# Changing a nanobody against a bacterial KTSC domain

The surface this nanobody covers is built largely from loops. An arginine and two tryptophans sit side by side on one of them, with strands and glutamate-bearing loops nearby. It belongs to a bacterial KTSC domain-containing protein, and it offers a binder a mix of rings, charges and backbone groups.

Target sequence: MEQIINGLKYDTERAALVATDRWWDGQNFERNGRNTYLYRTKAGRFFVHRTSLRQGERDHIEPVSPDDARQYYEDLPEHEMTYAEAFGDEAPEA

Starting nanobody: QVQLVESGGSLVQPGGSLRLSCAASGRTSITITTGWFRQAPGKEREFVAAINGSGTRTNYADSAKGRFTLSRDNTKNTVYLQMNSLKPDDTAVYYCAALTADKVSYNLEDNFYWGQGTQVTVSS

Folding the sequences together gives this model.
Amino acid sequence: MEQIINGLKYDTERAALVATDRWWDGQNFERNGRNTYLYRTKAGRFFVHRTSLRQGERDHIEPVSPDDARQYYEDLPEHEMTYAEAFGDEAPEA
Amino acid sequence: QVQLVESGGSLVQPGGSLRLSCAASGRTSITITTGWFRQAPGKEREFVAAINGSGTRTNYADSAKGRFTLSRDNTKNTVYLQMNSLKPDDTAVYYCAALTADKVSYNLEDNFYWGQGTQVTVSS
């Protein structure tokens, strides 16, 4: 999916996937195709791609701040990168 | 688009071992879950094993547990299926499958990119 937002091109086929809630274990079924994907562009910008198969809902891209991206990383169960790979720093110890 | 190329399928005797490889190319940044299915003649395609993107979680069909091991090398965009203690019932075409990020469907098979398949034959 490709979309121009505020003069910048966001492309899920060119960006790196960071985290998602999409998964498959051999027996699970999709929840109306509602999935969230956190991406990082080559320039280091973050965006979210949301999908749905439900009538009246549409796929879309939303640019997000680095702080919001960290929150998505914490909330999404599947990670394609470590936190340090995604954000360039380690999460502080509590 | 993602292209998947399987290799390593062969004829092997019962009790033998094989290692299958699945190399991904193209738009590999959208490969989330990668795994293996198989299809024997006259049977439906069945799940064998799957591994998540980071390689930290694996799932195996009951028929594969204890005999097959799935791993991945993300520096090579390659997933491996090590098959040990092979039986004649393991004879099938083995397909690599990668879960899509950009195509979601109620039809299970439409959620994957598929390879061409590699033949595994277990016979004396």

Every structure and binding effect here was computed, not measured, and reflects how a structure prediction model judged the interface. Residues are numbered sequentially along each chain, not by an antibody scheme.

At the start, the binder's framework residues F37 and F47, along with L99, L108 and F112 in CDR3, gathered around the target's W24. The binder's T100, K103 and N111 hydrogen-bonded to the target's R22, while CDR1 reached the target's E13 and CDR2 its E78. Each mutant was made from, and compared with, the best design so far, called the template.

## R to G at position 27

Changing R to G at position 27 left predicted affinity about the same. In CDR1, the arginine had rested against the target's E13 and hydrogen-bonded to its backbone. Glycine kept no lasting contact, which suggests that this interaction contributed little. The template kept R27.

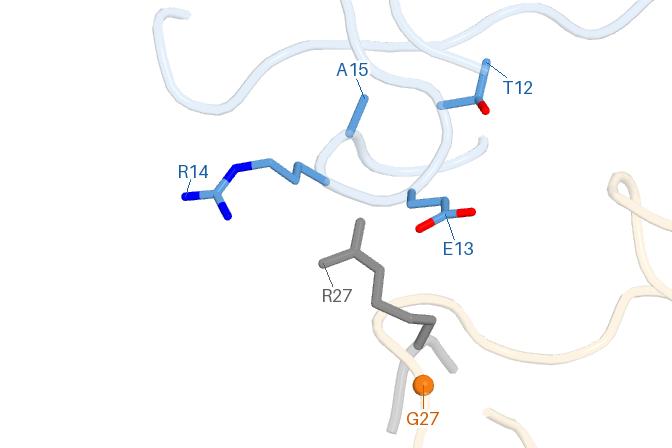
R to G at position 27 near the target's T12, E13, R14 and A15, with the old side chain in gray, the new one in orange and target residues in blue. Only one of the repeated predictions is pictured each time, with dashes for its possible hydrogen bonds; only those that persist from model to model count as bonds in the text.

## L to F at position 108

The change from L to F at position 108 was predicted to be harmless. This CDR3 leucine lay against the target's W24. Phenylalanine kept that contact and reached the target's F29, as did the binder's L99. The extra hydrophobic contact brought no clear benefit, so leucine stayed.

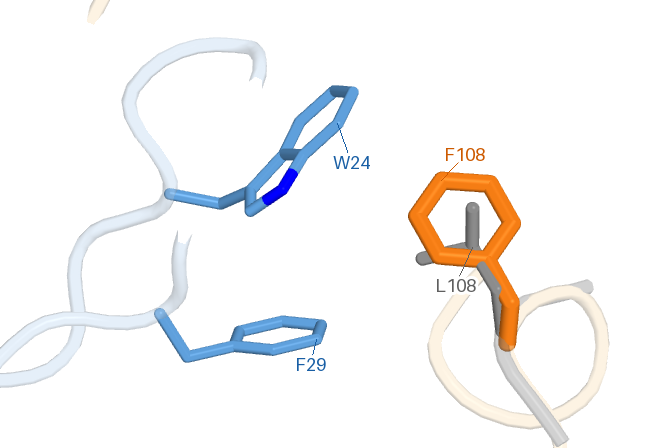
L to F at position 108 with the target's W24 and F29, the old binder overlaid on the new pose.

## G to H at position 53

With G changed to H at position 53, the nanobody was more likely to bind, by the model. The CDR2 glycine had only grazed the target's E80, whereas histidine settled against it. A polar ring suits an acidic neighbor and probably filled unused space. The binder's R27 also traded its backbone hydrogen bond from the target's E13 to T12 and A15. This mutant became the template.

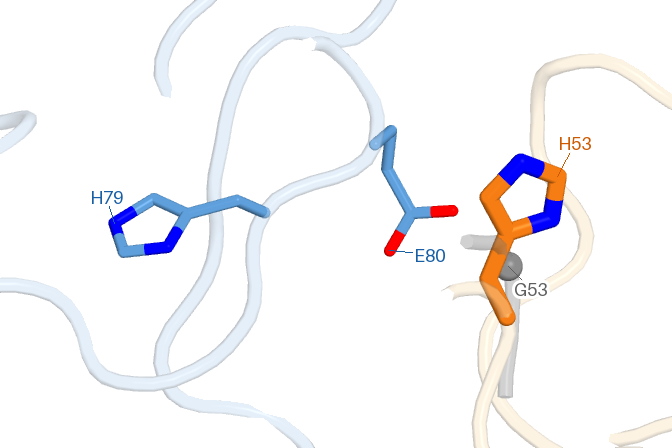
G to H at position 53 beside the target's H79 and E80.

## T to P at position 100

Predicted affinity decreased when T became P at position 100. The threonine's backbone, in CDR3, had hydrogen-bonded to the target's R22, which proline hardly reached. Proline restricts backbone angles and lacks an amide hydrogen, so it may have disturbed the loop's shape. The change was dropped.

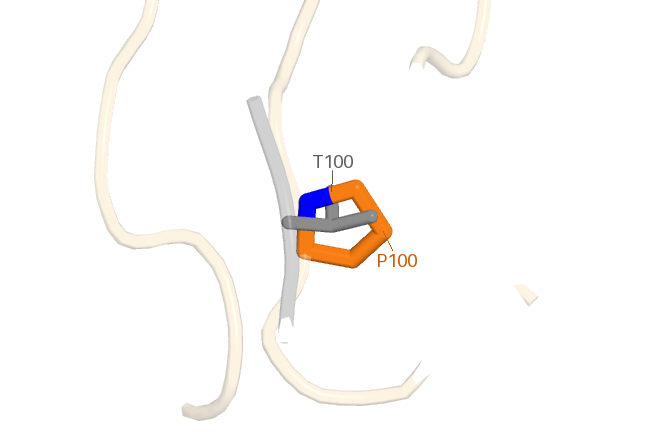
T to P at position 100, with no target residue near enough to be drawn.

## F to V at position 112

Changing F to V at position 112 was predicted to weaken binding sharply. The CDR3 phenylalanine had been part of the cluster around the target's W24. With valine, the model could not place the binder reliably, so there were no new contacts to interpret. A short, branched side chain probably could not replace the broad ring. F112 stayed.

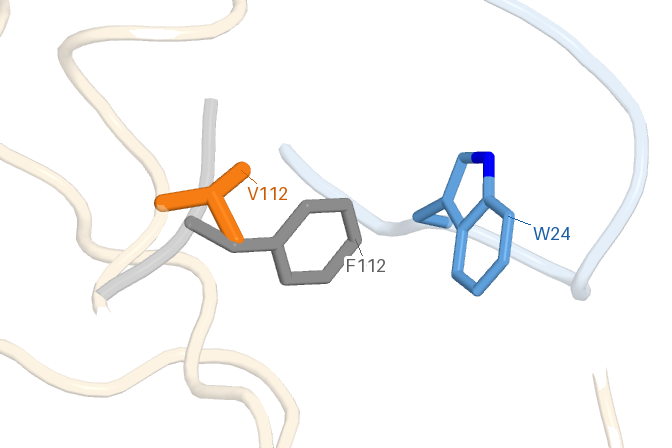
F to V at position 112 beside the target's W24, the mutant overlaid on the template's pose.

## K to W at position 103

The mutant with K changed to W at position 103 underperformed in silico. Lysine's backbone had hydrogen-bonded to the target's R22, but tryptophan only brushed that residue. The binder's L108 also lost the target's W24, although its F47 gained contact with the target's D25. Since the lost bond came from the backbone, the bulky ring likely acted by shifting CDR3. Lysine was retained.

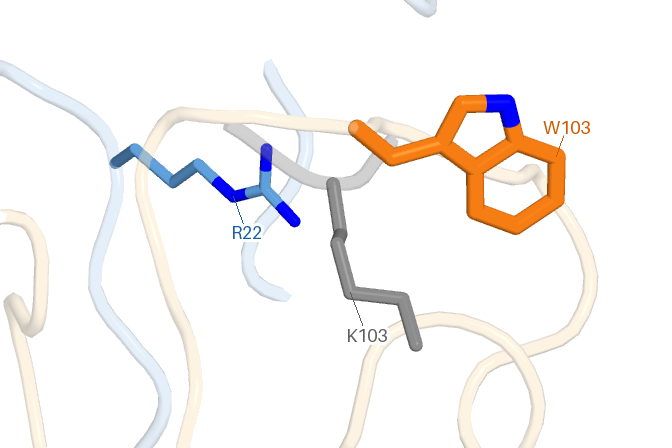
K to W at position 103 next to the target's R22.

## T to D at position 33

Changing T to D at position 33 made little difference to predicted binding. Like the CDR1 threonine, aspartate touched the target's W23. It added a hydrogen bond to the backbone of the target's W24, and the binder's R27 regained its bond to the target's E13 backbone. But aspartate also sat near the target's negatively charged E78, and repulsion may have canceled those gains. The template kept threonine.

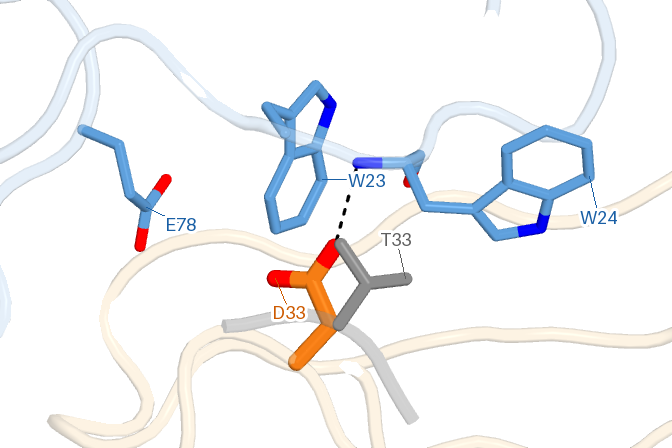
T to D at position 33 among the target's W23, W24 and E78.

## F to R at position 112

The change from F to R at position 112 was predicted to be very harmful. Phenylalanine's contact with the target's W24 gave way to a complex with no dependable arrangement. Arginine can stack on tryptophan, but it is flexible and its charge is costly to bury. Taken with valine, this suggests that the site needs both bulk and hydrophobicity. The mutant was discarded.

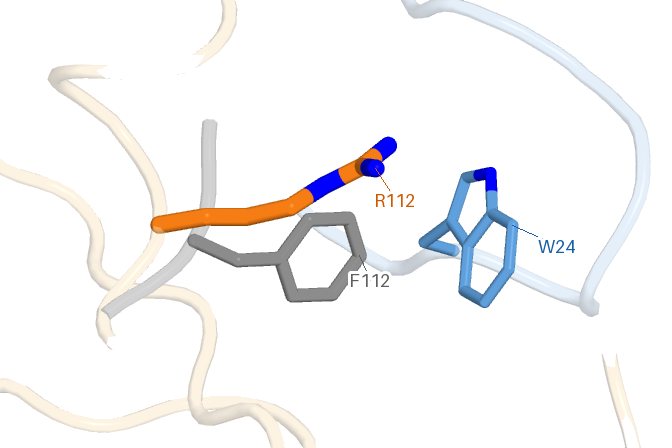
F to R at position 112 beside the target's W24, the mutant overlaid on the template's pose.

## N to W at position 111

Predicted affinity fell steeply with N changed to W at position 111. The CDR3 asparagine had hydrogen-bonded to the target's R22, and the tryptophan mutant had no trustworthy docked structure. A large, mostly nonpolar ring may simply not fit where the small amide sat. N111 remained.

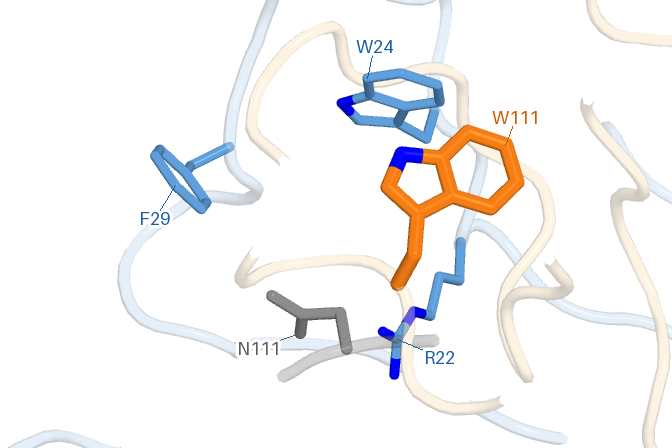
N to W at position 111 with the target's R22, W24 and F29, the mutant overlaid on the template's pose.

## L to F at position 108, with H53 present

On this template, L to F at position 108 was again neutral in silico. Leucine now touched both W24 and F29 of the target, and phenylalanine did the same, while the binder's F112 picked up F29. Either hydrophobic side chain seemed adequate, and leucine stayed.

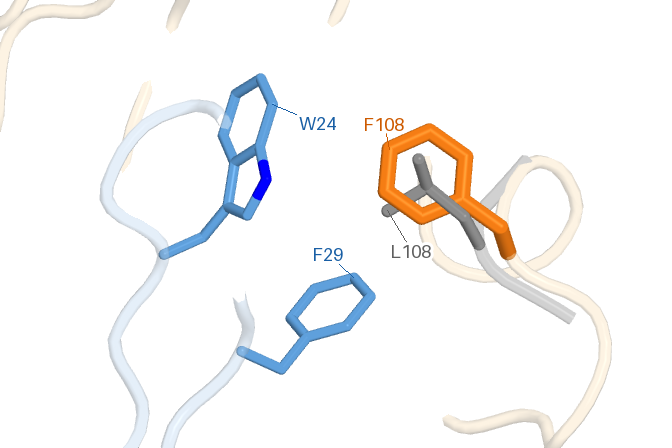
L to F at position 108 alongside the target's W24 and F29.

## L to D at position 99

Changing L to D at position 99 neither raised nor lowered predicted affinity appreciably. The CDR3 leucine had leaned on the target's R22. Aspartate formed a salt bridge with it and touched the target's W24 and F29.

The binder's N111, however, lost its hydrogen bond to that arginine. The binder's T33 and N52 also left the target's W23, with T33 moving to W24. The salt bridge appears to have been a trade rather than an addition, and the template was unchanged.

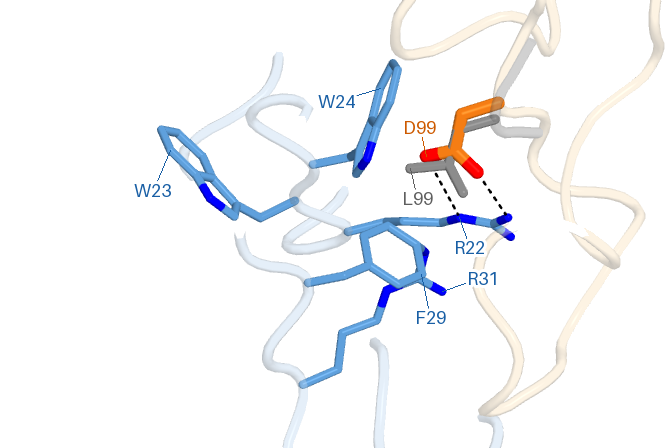
L to D at position 99 with the target's R22, W23, W24, F29 and R31.

## G to Y at position 35

The change from G to Y at position 35 was predicted to strengthen binding greatly. Glycine, in CDR1, had made no consistent contact. Tyrosine lay against the target's W24 and hydrogen-bonded to its backbone, probably filling a gap with a side chain that offers both a ring and a hydroxyl.

Elsewhere, the binder's I32 reached the target's E78 and its R57 formed a salt bridge with the target's E30, while its N52 lost contact with the target's W23. This mutant became the template.

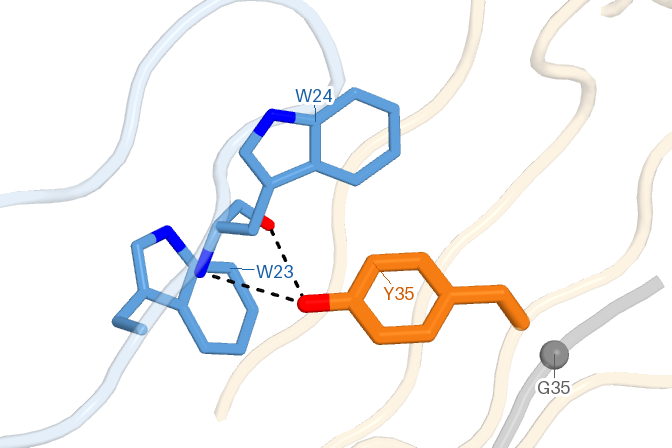
G to Y at position 35 beside the target's W23 and W24.

## S to Y at position 54 and V to Y at position 104

A mutant combining S to Y at position 54 with V to Y at position 104 outperformed the template in silico. In CDR2, serine had held no stable contact, but tyrosine spread over the target's H79 and M81 and hydrogen-bonded to the backbone of its T82. In CDR3, valine had touched the target's L53. Tyrosine kept that contact, reached the target's T51 and D59, and hydrogen-bonded to D59.

Both rings extended the interface, so neither can be credited alone. The binder's T100 lost its backbone bond to the target's R22, implying that this bond alone did not explain the earlier proline result. Both changes were carried forward.

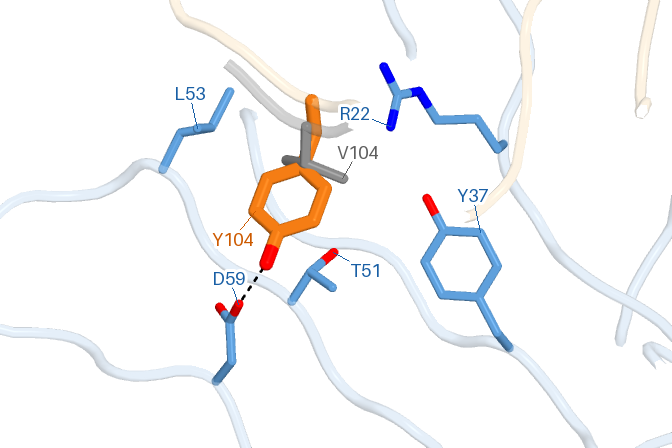
V to Y at position 104 with the target's R22, Y37, T51, L53 and D59.

## L to M at position 99

With L changed to M at position 99, the nanobody was about as likely to bind, by the model. Methionine kept leucine's contacts with the target's R22 and F29 and added W24. The binder's T100 recovered its backbone bond to the target's R22, while its I32 lost the target's E78. As with aspartate, the position seemed tolerant. Leucine stayed.

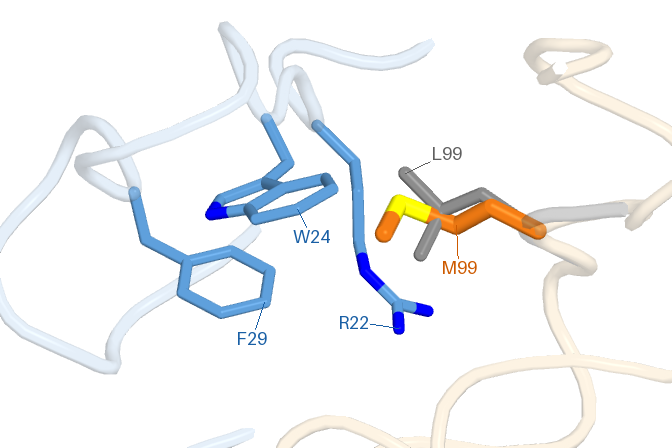
L to M at position 99 near the target's R22, W24 and F29.

## R to W at position 27 and N to M at position 111

Together, R to W at position 27 and N to M at position 111 greatly decreased predicted affinity. The binder's R27 had formed a salt bridge with the target's E13 and hydrogen bonds to the backbone of its T12 and A15. The binder's N111 had bonded to the target's R22 and touched its F29. The model found no convincing placement for the double mutant.

Earlier results make position 111 the stronger suspect, but tryptophan at 27 was never tested alone and could also be responsible. Neither change was kept.

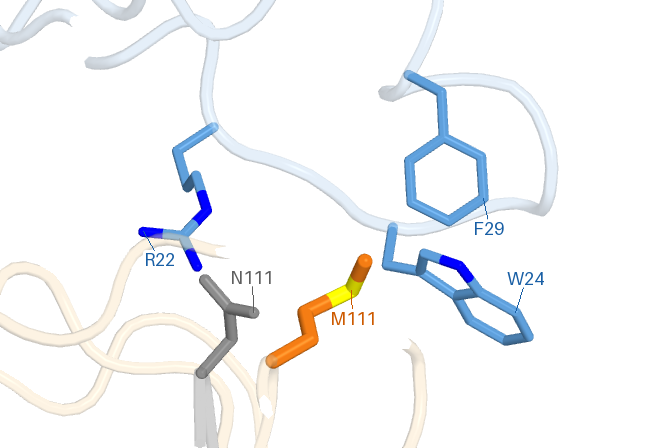
N to M at position 111 with the target's R22, W24 and F29.

## N to L at position 52

Changing N to L at position 52 made the nanobody much less likely to bind, by the model. The CDR2 asparagine had touched and hydrogen-bonded to the target's E78. Leucine still touched E78 and reached the target's W23, but could not make the bond. The binder's Y54 also lost its bond to the target's T82 backbone. A nonpolar group beside a carboxylate, plus a disturbed CDR2, may explain the drop. Asparagine was retained.

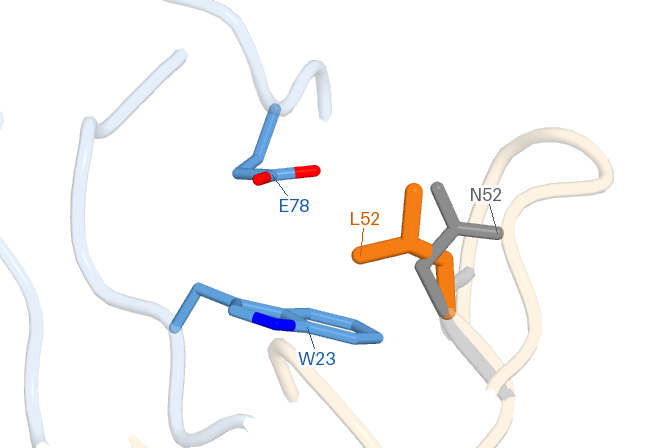
N to L at position 52 with the target's W23 and E78.

## Y to D at position 35 and Y to L at position 104

Pairing Y to D at position 35 with Y to L at position 104 was predicted to weaken binding severely. Aspartate scarcely reached the target's W24, losing tyrosine's ring contact and hydrogen bond. Leucine kept the target's T51 and L53 but lost D59 and the hydrogen bond to it. The earlier gain from Y35 makes its removal a plausible cause, though this mutant could not separate the two changes. Both tyrosines stayed.

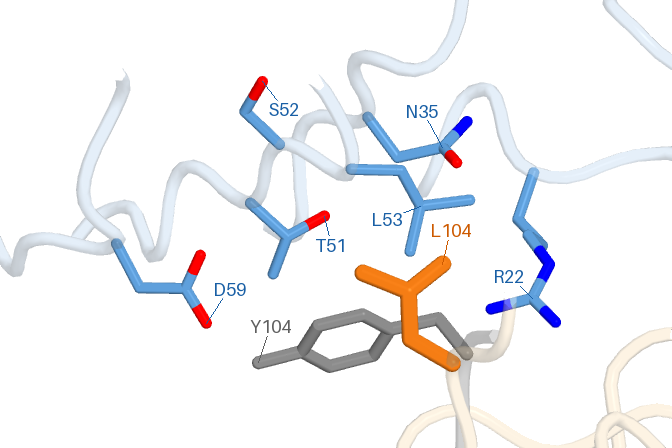
Y to L at position 104 with the target's R22, N35, T51, S52, L53 and D59.

## The best design

The best design carried G to Y at position 35, G to H at position 53, S to Y at position 54 and V to Y at position 104. It far outperformed the starting nanobody in silico, and the model was confident in its interface.

Final nanobody: QVQLVESGGSLVQPGGSLRLSCAASGRTSITITTYWFRQAPGKEREFVAAINHYGTRTNYADSAKGRFTLSRDNTKNTVYLQMNSLKPDDTAVYYCAALTADKYSYNLEDNFYWGQGTQVTVSS

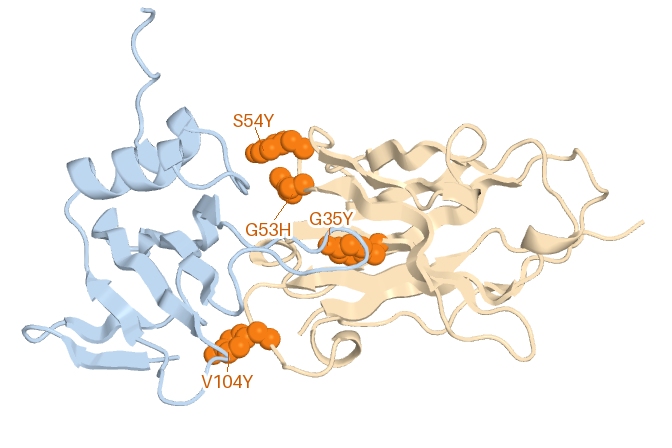
The whole final complex, with the target in pale blue, the binder in pale orange and side chains that differ from the start as orange spheres.

## What this target wants from a binder

The predictions favor surrounding the target's W24 with aromatic and hydrophobic side chains. On the binder, that means tyrosine at 35, phenylalanine at 112, and leucine or phenylalanine at 108, supported by the untested framework residues F37 and F47.

They also favor small polar partners for the nearby charges, with the binder's N52 facing the target's E78 and its N111 facing the target's R22. Farther out, histidine at binder position 53 suited the target's E80, and tyrosines at 54 and 104 were favored as a pair, each combining surface contact with a hydrogen bond.

Binder position 99 tolerated aspartate or methionine, 33 tolerated aspartate and 27 tolerated glycine, but extra contacts alone did not guarantee a predicted gain. The predictions argue against a small or charged replacement for the binder's F112, nonpolar replacements for its N52 or N111, and proline at 100 or tryptophan at 103, where CDR3 runs past the target's R22.